Researcher: What surface of the target does the binder cover?

Modeller: A mostly helical face of a flavin reductase from Micromonosporaceae, with hydrophobic side chains in the middle and charged ones at the edges. The binder is a 68-residue minibinder that lays two helices across it. Every structure and binding verdict here comes from computation, not experiment.

Researcher: The target sequence is MGLLSVHQPVRPQWICAGCGAAWPCRTRKRQLVAEFTGARISLILHLSAYLVQACEDLPHTPSGVLHARFLAWPRSAALRNE

The starting binder is SLEEELDKLAELPILVFKDLIEAIAEEIGEGGDSSEESSEIIEQVTKLYGIFVDKFMRVIERMLKEDQ

Here is the predicted structure of the unmutated complex.
């Protein structure tokens, strides 16, 4: 078993176990971009699996909002070097 | 209503598919002429998207059962 980030989602609230921010948190986003360098399709599919779970856990949040939360941030300059 | 919530949720596979198509187009556009490599990428994405849709449909089915 490989090492896992401490910035994992806590279900059903979808907050970060490592920092308490909404998951994916800023730190986890940075980790994922680095981990999936050159593999954007794989990153999208990886995040999509979490998105399906979040839709189940958060039925009152519009799916478009959840889609943006999980999948809109990897595009372009929206990523900061924080 | 449940029907309205399911209709909104049904948009999600479409949005994910759009994201994947955009990523494929970027990868192929940078690669240029290789039709064989492009076909392999498209086949892989199609297979993986099918797995996503299967998982998504299981969530829908679970929600329908719990509403009874």
């Amino acid at each position: 078993m490989g090492l896992l980030s401490v910035h994992q989602p806590v279900r059903p609230q979808w907050i970060c176990a490592g920092c308490g921010a909404a998951w994916p948190c800023r730190t986890r986003k940075r980790q994922l971009v680095a981990e999936f360098t050159g593999a954007r399709i794989s990153l999208i599919l990886h995040l999509s699996a979490y998105l399906v779970q979040a839709c189940e856990d958060l039925p009152h949040t519009p799916s478009g909002v959840l889609h943006a939360r999980f999948l809109a941030w990897p595009r372009s300059a929206a990523l900061r070097n924080e | 209503s449940l029907e309205e919530e399911l209709d909104k949720l049904a948009e999600l596979p479409i949005l994910v598919f759009k994201d994947l198509i955009e990523a494929i187009a970027e990868e192929i556009g940078e690669g240029g002429d290789s039709s064989e490599e492009s076909s392999e990428i498209i086949e892989q994405v199609t297979k993986l998207y099918g797995i996503f849709v299967d998982k998504f449909m299981r969530v829908i089915e679970r929600m329908l059962k719990e509403d009874q």

What holds them together?

Modeller: The binder's first helix runs from the target's Ser63 past His67 and Ile44 to Arg40. Its second covers the target's Ile41, Leu45, Val52 and Glu56. Each round mutates the baseline, the best binder so far, and only improvements carry forward.

Researcher: What does K8R/L48G do to affinity?

Modeller: It raises predicted affinity greatly, giving a new baseline. On the first helix, Arg8 keeps lysine's backbone hydrogen bond to the target's Ser63. On the second, Gly48 largely gives up leucine's contact with the target's Leu45, while binder Gln44 gains contacts with the target's Ile41 and Ser42. Removing bulk may let the helix settle, but neither mutation is isolated.

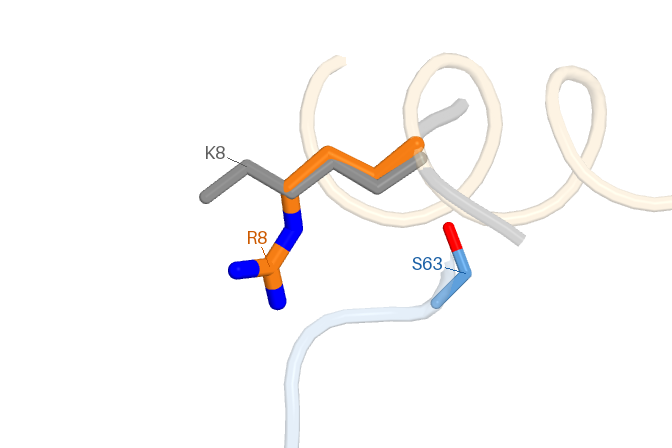
K8R beside the target's Ser63, with the old side chain gray, the new one orange and target residues blue. Throughout, dashed lines are the polar contacts of just the one model drawn; the discussion ignores those that don't recur across predictions.

Researcher: Predict the direction in which D19S/V45A shifts affinity.

Modeller: Neither direction; affinity is likely unchanged, so the baseline stays. Binder Ser19 keeps the hydrogen bond to the target's His67 but loses contact with Ile44. Binder Ala45 still meets the target's Ile41. Smaller side chains apparently suffice at both positions.

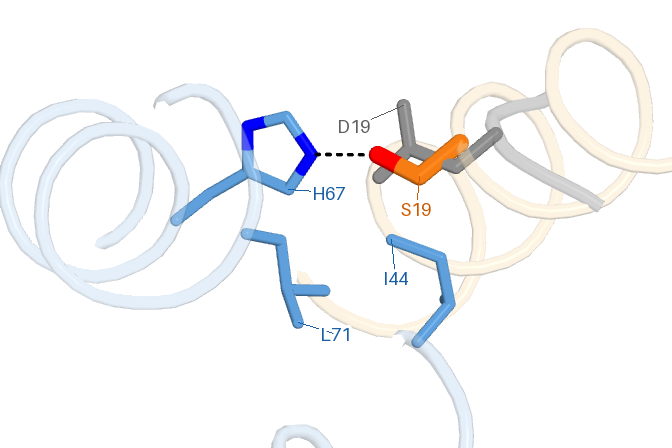
D19S with the target's Ile44, His67 and Leu71.

Researcher: Would A23Q/E26Q compromise the binder's hold?

Modeller: Unlikely; the predicted hold stays the same. Binder Gln23 adds the target's Ile44 to its contacts with Arg40 and Ile41, while neutral Gln26 loses the salt bridge to Arg40. Either that bridge matters little or the changes offset each other.

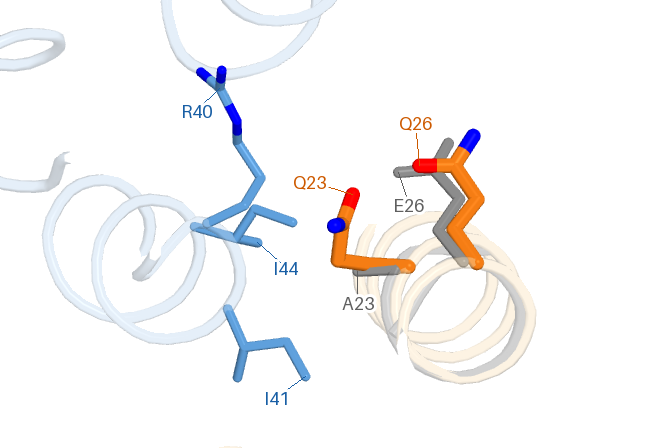
A23Q/E26Q with the target's Arg40, Ile41 and Ile44.

Researcher: Is the E11D/E22M variant predicted to bind more strongly?

Modeller: No, it appears comparable. Binder residue 11 only grazes the target's Ser63 either way. Met22 gives up glutamate's salt bridge to the target's Arg75, suggesting that this pairing is dispensable.

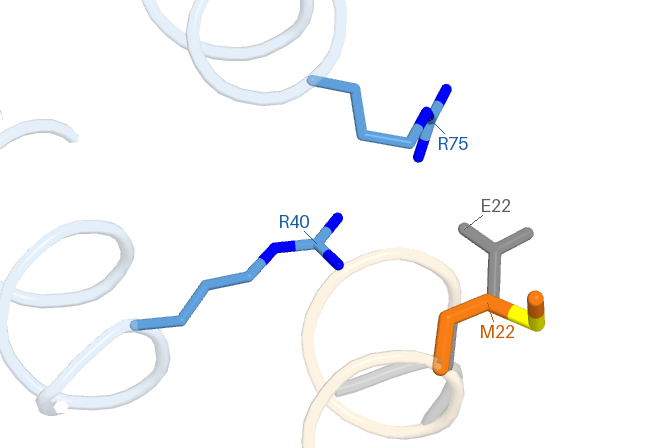
E22M with the target's Arg40 and Arg75.

Researcher: Tell me whether L12V/L15M affects binding.

Modeller: The predictions show no real effect. The binder's shorter Val12 keeps the target's Leu51 and gains Cys55, but loses Ser63 and His67. Binder Met15 retains His67 and adds Gly64. This patch seems to accept different hydrophobic shapes.

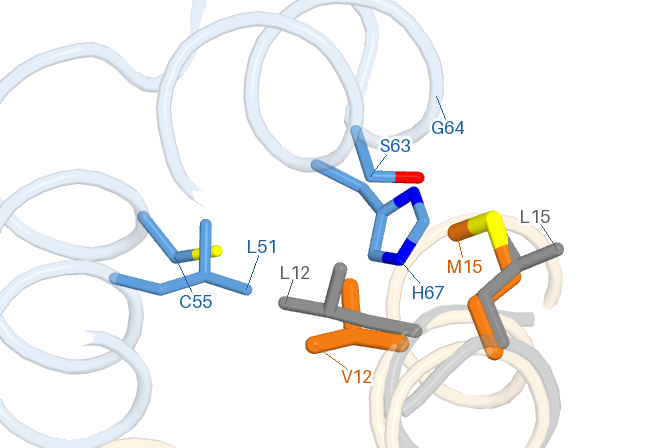
L12V/L15M with the target's Leu51, Cys55, Ser63, Gly64 and His67.

Researcher: What does A23S/R62K do to affinity?

Modeller: Nothing meaningful; predicted affinity holds steady. Binder Ser23 hydrogen-bonds to the target's Arg40 and still touches Ile41. Lys62, on the second helix, preserves the salt bridge to the target's Glu56, so either positive side chain seems adequate.

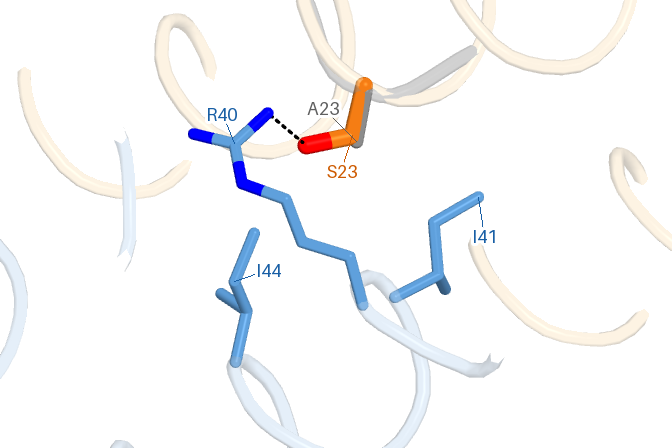
A23S with the target's Arg40, Ile41 and Ile44.

Researcher: Which way does D19N/V45L/V59R/R62Y shift affinity?

Modeller: Sharply downward in the prediction, with no reliable docked arrangement. In the baseline, binder Asp19 bonds to the target's His67, Val45 meets Ile41, and Val59 and Arg62 contact Glu56. Tyrosine cannot form Arg62's salt bridge, and the larger residues at 45 and 59 may crowd the interface, but the cause is unresolved.

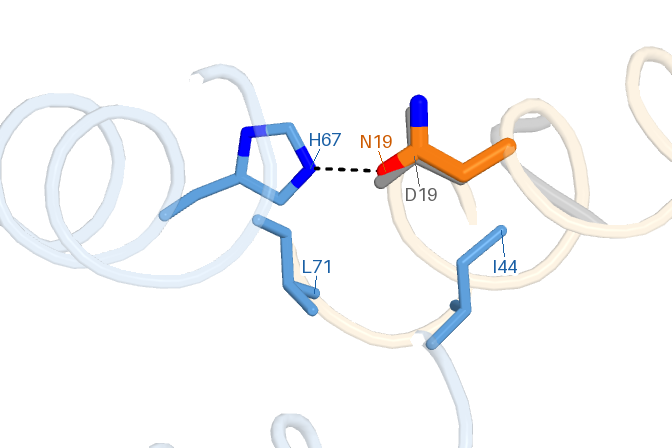
D19N with the target's Ile44, His67 and Leu71.

Researcher: Would L20F/A23I/I41W/V59Q compromise the hold?

Modeller: Yes, the predicted hold is far weaker. Binder Phe20 trades the target's Leu45 for Ile41, which the binder's Ile23 and Trp41 also press against. Binder Gln59 adds the target's Val52, but binder Gln44 loses its contacts with the target's Ile41 and Ser42. Three enlarged side chains around one target residue may displace useful contacts.

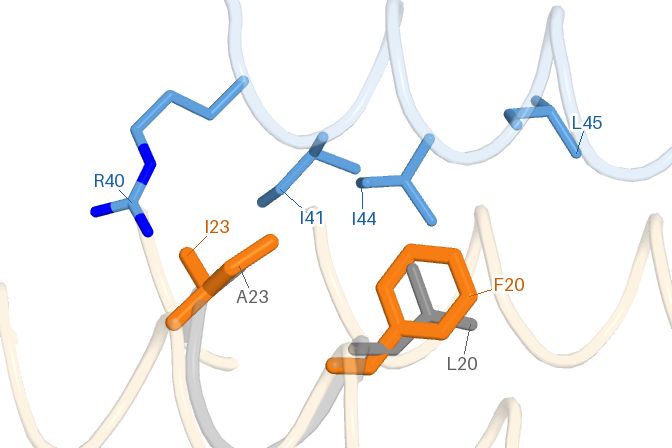
A23I/L20F with the target's Arg40, Ile41, Ile44 and Leu45.

Researcher: Is L20F/E26D/Y49M/F52M predicted to bind more strongly?

Modeller: No, it appears to bind more weakly. Binder Phe20 adds the target's Ile41 to Ile44 and Leu45, and Asp26 keeps the Arg40 salt bridge. On the second helix, Met49 loses a faint contact with the target's Leu45, while Met52 leaves the target's Val52 and scarcely reaches Ser48. Thinner packing there or bulk at 20 could be responsible.

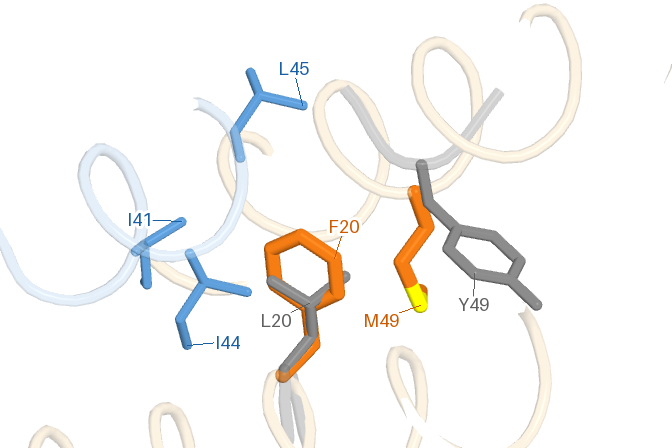
L20F/Y49M with the target's Ile41, Ile44 and Leu45.

Researcher: Tell me whether E11Q/L12A/V16K/D19L affects binding.

Modeller: It seems to: predicted binding weakens greatly, and no dependable pose emerges. Binder Ala12 shortens a side chain that covers the target's Leu51, Ser63 and His67, and Lys16 puts a charge near Leu51 and Leu71. Leu19 cannot make the side-chain hydrogen bond to His67. Any of these could matter, probably more than Gln11 at the fringe.

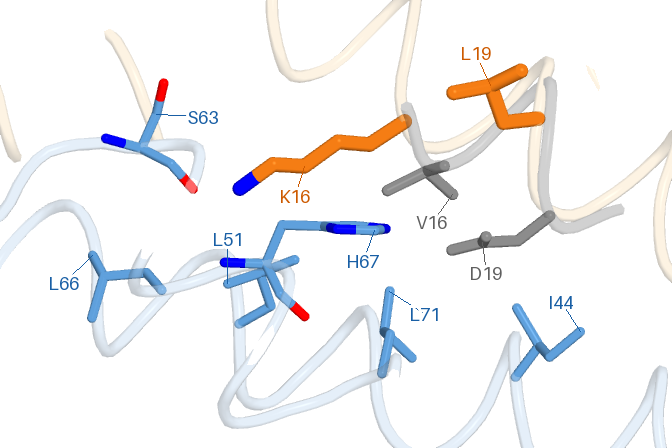
D19L/V16K laid onto the baseline pose, with the target's Ile44, Leu51, Ser63, Leu66, His67 and Leu71.

Researcher: What does D19S/E22L/I24A/F52M do to affinity?

Modeller: It raises predicted affinity, and this becomes the baseline. Binder Ser19 keeps the bond to the target's His67, Leu22 drops the Arg75 salt bridge, and Ala24 only brushes the target's Ile41. Binder Met52 retains the target's Ser48 but not Val52. Meanwhile, binder Arg8 gains hydrogen bonds to the target's backbone at Cys55 and Thr61. Those also appear in the weaker L20F/E26D/Y49M/F52M variant, so the contacts don't fully explain the gain.

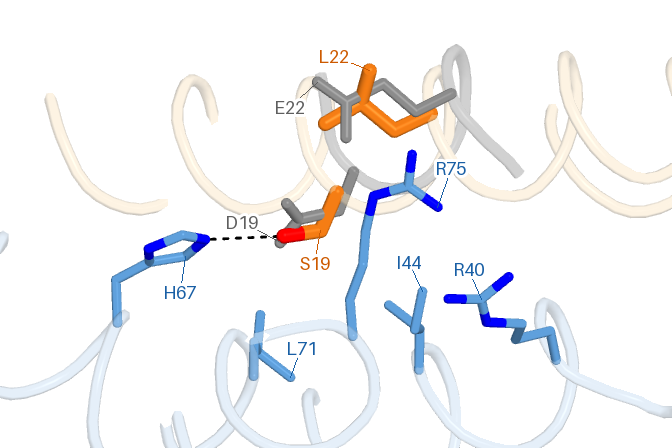
D19S/E22L with the target's Arg40, Ile44, His67, Leu71 and Arg75.

Researcher: Predict the direction for E11D/V16G/E27P/M52L.

Modeller: Steeply downward; affinity likely drops, and the binder has no convincing placement. In the baseline, binder Glu11 bonds to the target's Ser63, Val16 contacts Leu71, Glu27 bonds to the backbone of Arg40 and Ile41, and Met52 meets Ser48. Glycine and proline both destabilize helices, so damage to the first helix is a plausible cause.

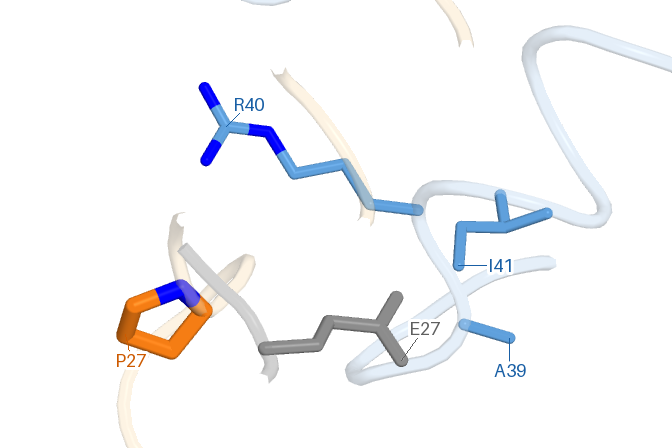
E27P laid onto the baseline pose, with the target's Ala39, Arg40 and Ile41.

Researcher: Would A24F/F56S compromise the hold?

Modeller: Yes, severely, according to the prediction. Binder Phe24 makes hardly more contact with the target's Ile41 than alanine does. Binder Ser56 loses phenylalanine's packing against the target's Val52 and Cys55. Replacing a large hydrophobic ring with a small polar group is the likelier cause, though Phe24 could contribute.

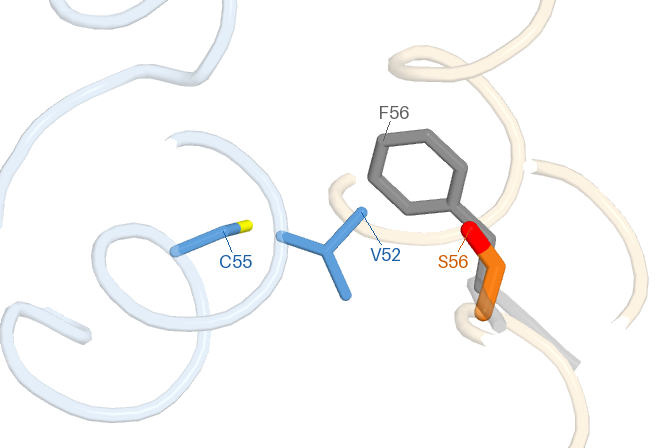
F56S with the target's Val52 and Cys55.

Researcher: Is R8E/G29K/G31A/G48A predicted to bind more strongly?

Modeller: No, it appears weaker. Binder Glu8 bonds to the target's Ser63 but loses arginine's hydrogen bonds to the backbone of Cys55, Pro59 and Thr61. Arginine can donate to backbone carbonyls and glutamate cannot, which may explain the drop. Binder residues 29 and 31 make no lasting target contact, while Ala48 gains the target's Leu45.

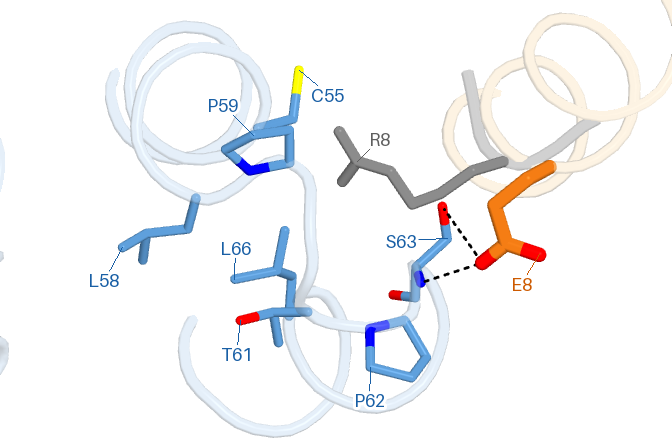
R8E with the target's Cys55, Leu58, Pro59, Thr61, Pro62, Ser63 and Leu66.

Researcher: Tell me whether L15H/S19I/E26I/F56L affects binding.

Modeller: It seems to: modelled binding is far weaker, with no trustworthy pose. The binder's Leu15 and Ser19, which both engage the target's His67, are replaced. Ile26 cannot form glutamate's salt bridges to the target's Arg40 and Arg75, and Leu56 offers less surface to Val52 and Cys55. Their individual effects cannot be separated.

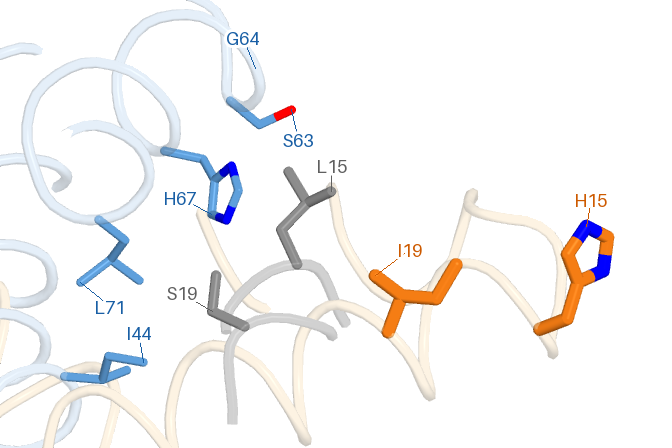
S19I/L15H laid onto the baseline pose, with the target's Ile44, Ser63, Gly64, His67 and Leu71.

Researcher: What does F17S/E26D/E27Q/K47R do to affinity?

Modeller: It raises predicted affinity, making this the baseline. Binder Asp26 keeps the salt bridge to the target's Arg75 but now only rests against Arg40. Gln27 preserves the bonds to the target's backbone at Arg40 and Ile41, and binder residues 17 and 47 stay off the interface. Elsewhere, binder Leu22, Ala24 and Phe56 gain the target's Arg75, Ile41 and Leu51 respectively, suggesting a snugger fit that no single mutation accounts for.

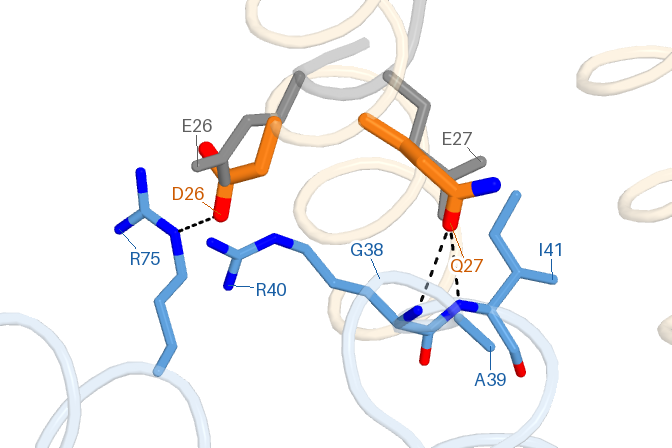
E27Q/E26D with the target's Gly38, Ala39, Arg40, Ile41 and Arg75.

Researcher: Which way does E3K/I14A/L22D/Q27E shift affinity?

Modeller: Downward; affinity likely drops. Binder residues 3 and 14 have no stable target contact. Asp22 still lies against the target's Arg75, and Glu27 keeps its backbone bonds and adds Ala39. Binder Glu11 loses packing against the target's Ser63, but these small changes offer no clear explanation.

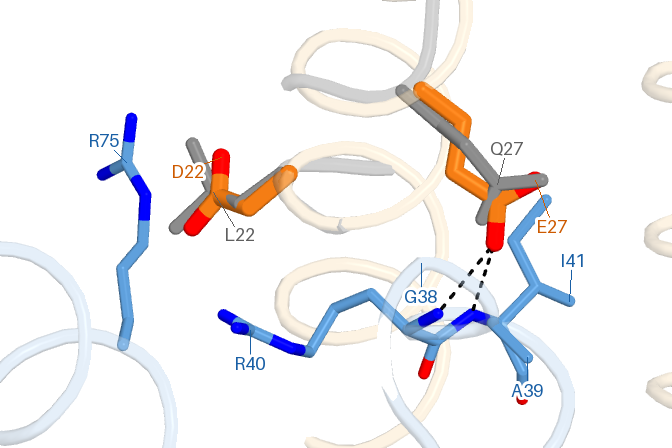
Q27E/L22D with the target's Gly38, Ala39, Arg40, Ile41 and Arg75.

Researcher: Which design is best overall?

Modeller: The one carrying K8R/F17S/D19S/E22L/I24A/E26D/E27Q/K47R/L48G/F52M. It is predicted to bind far better than the start, with a confidently modelled interface. Its sequence is SLEEELDRLAELPILVSKSLILAAADQIGEGGDSSEESSEIIEQVTRGYGIMVDKFMRVIERMLKEDQ

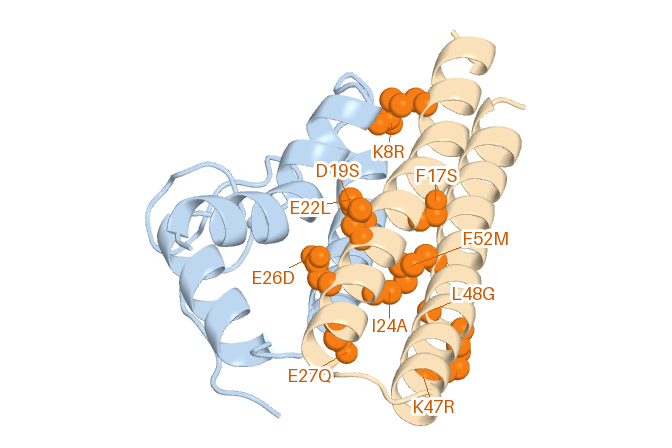
The final complex, with the target pale blue, the binder pale orange and side chains that differ from the start as orange spheres.

Researcher: What does this target want from a binder?

Modeller: The predictions favor hydrophobic binder residues at 12, 15, 16 and 20 along the target's Leu51, His67, Leu71 and Ile44, and phenylalanine at 56 over the target's Leu51, Val52 and Cys55. They favor arginine at 8 for the target's backbone around Pro59, a small polar residue at 19 for His67, and glutamine at 27 for the backbone at Arg40 and Ile41. Glycine at 48 belongs to the largest predicted gain. At the edges, an acid at 26 and a positive residue at 62 suit the target's Arg75 and Glu56, although the salt bridge from 22 seems expendable.

They disfavor crowding the target's Ile41, shrinking binder residue 56, making 8 acidic, putting hydrophobic residues at 19 or a charge at 16, and placing proline or glycine in the first helix's binding face. Most of these lessons come from combined mutations, so each remains an inference.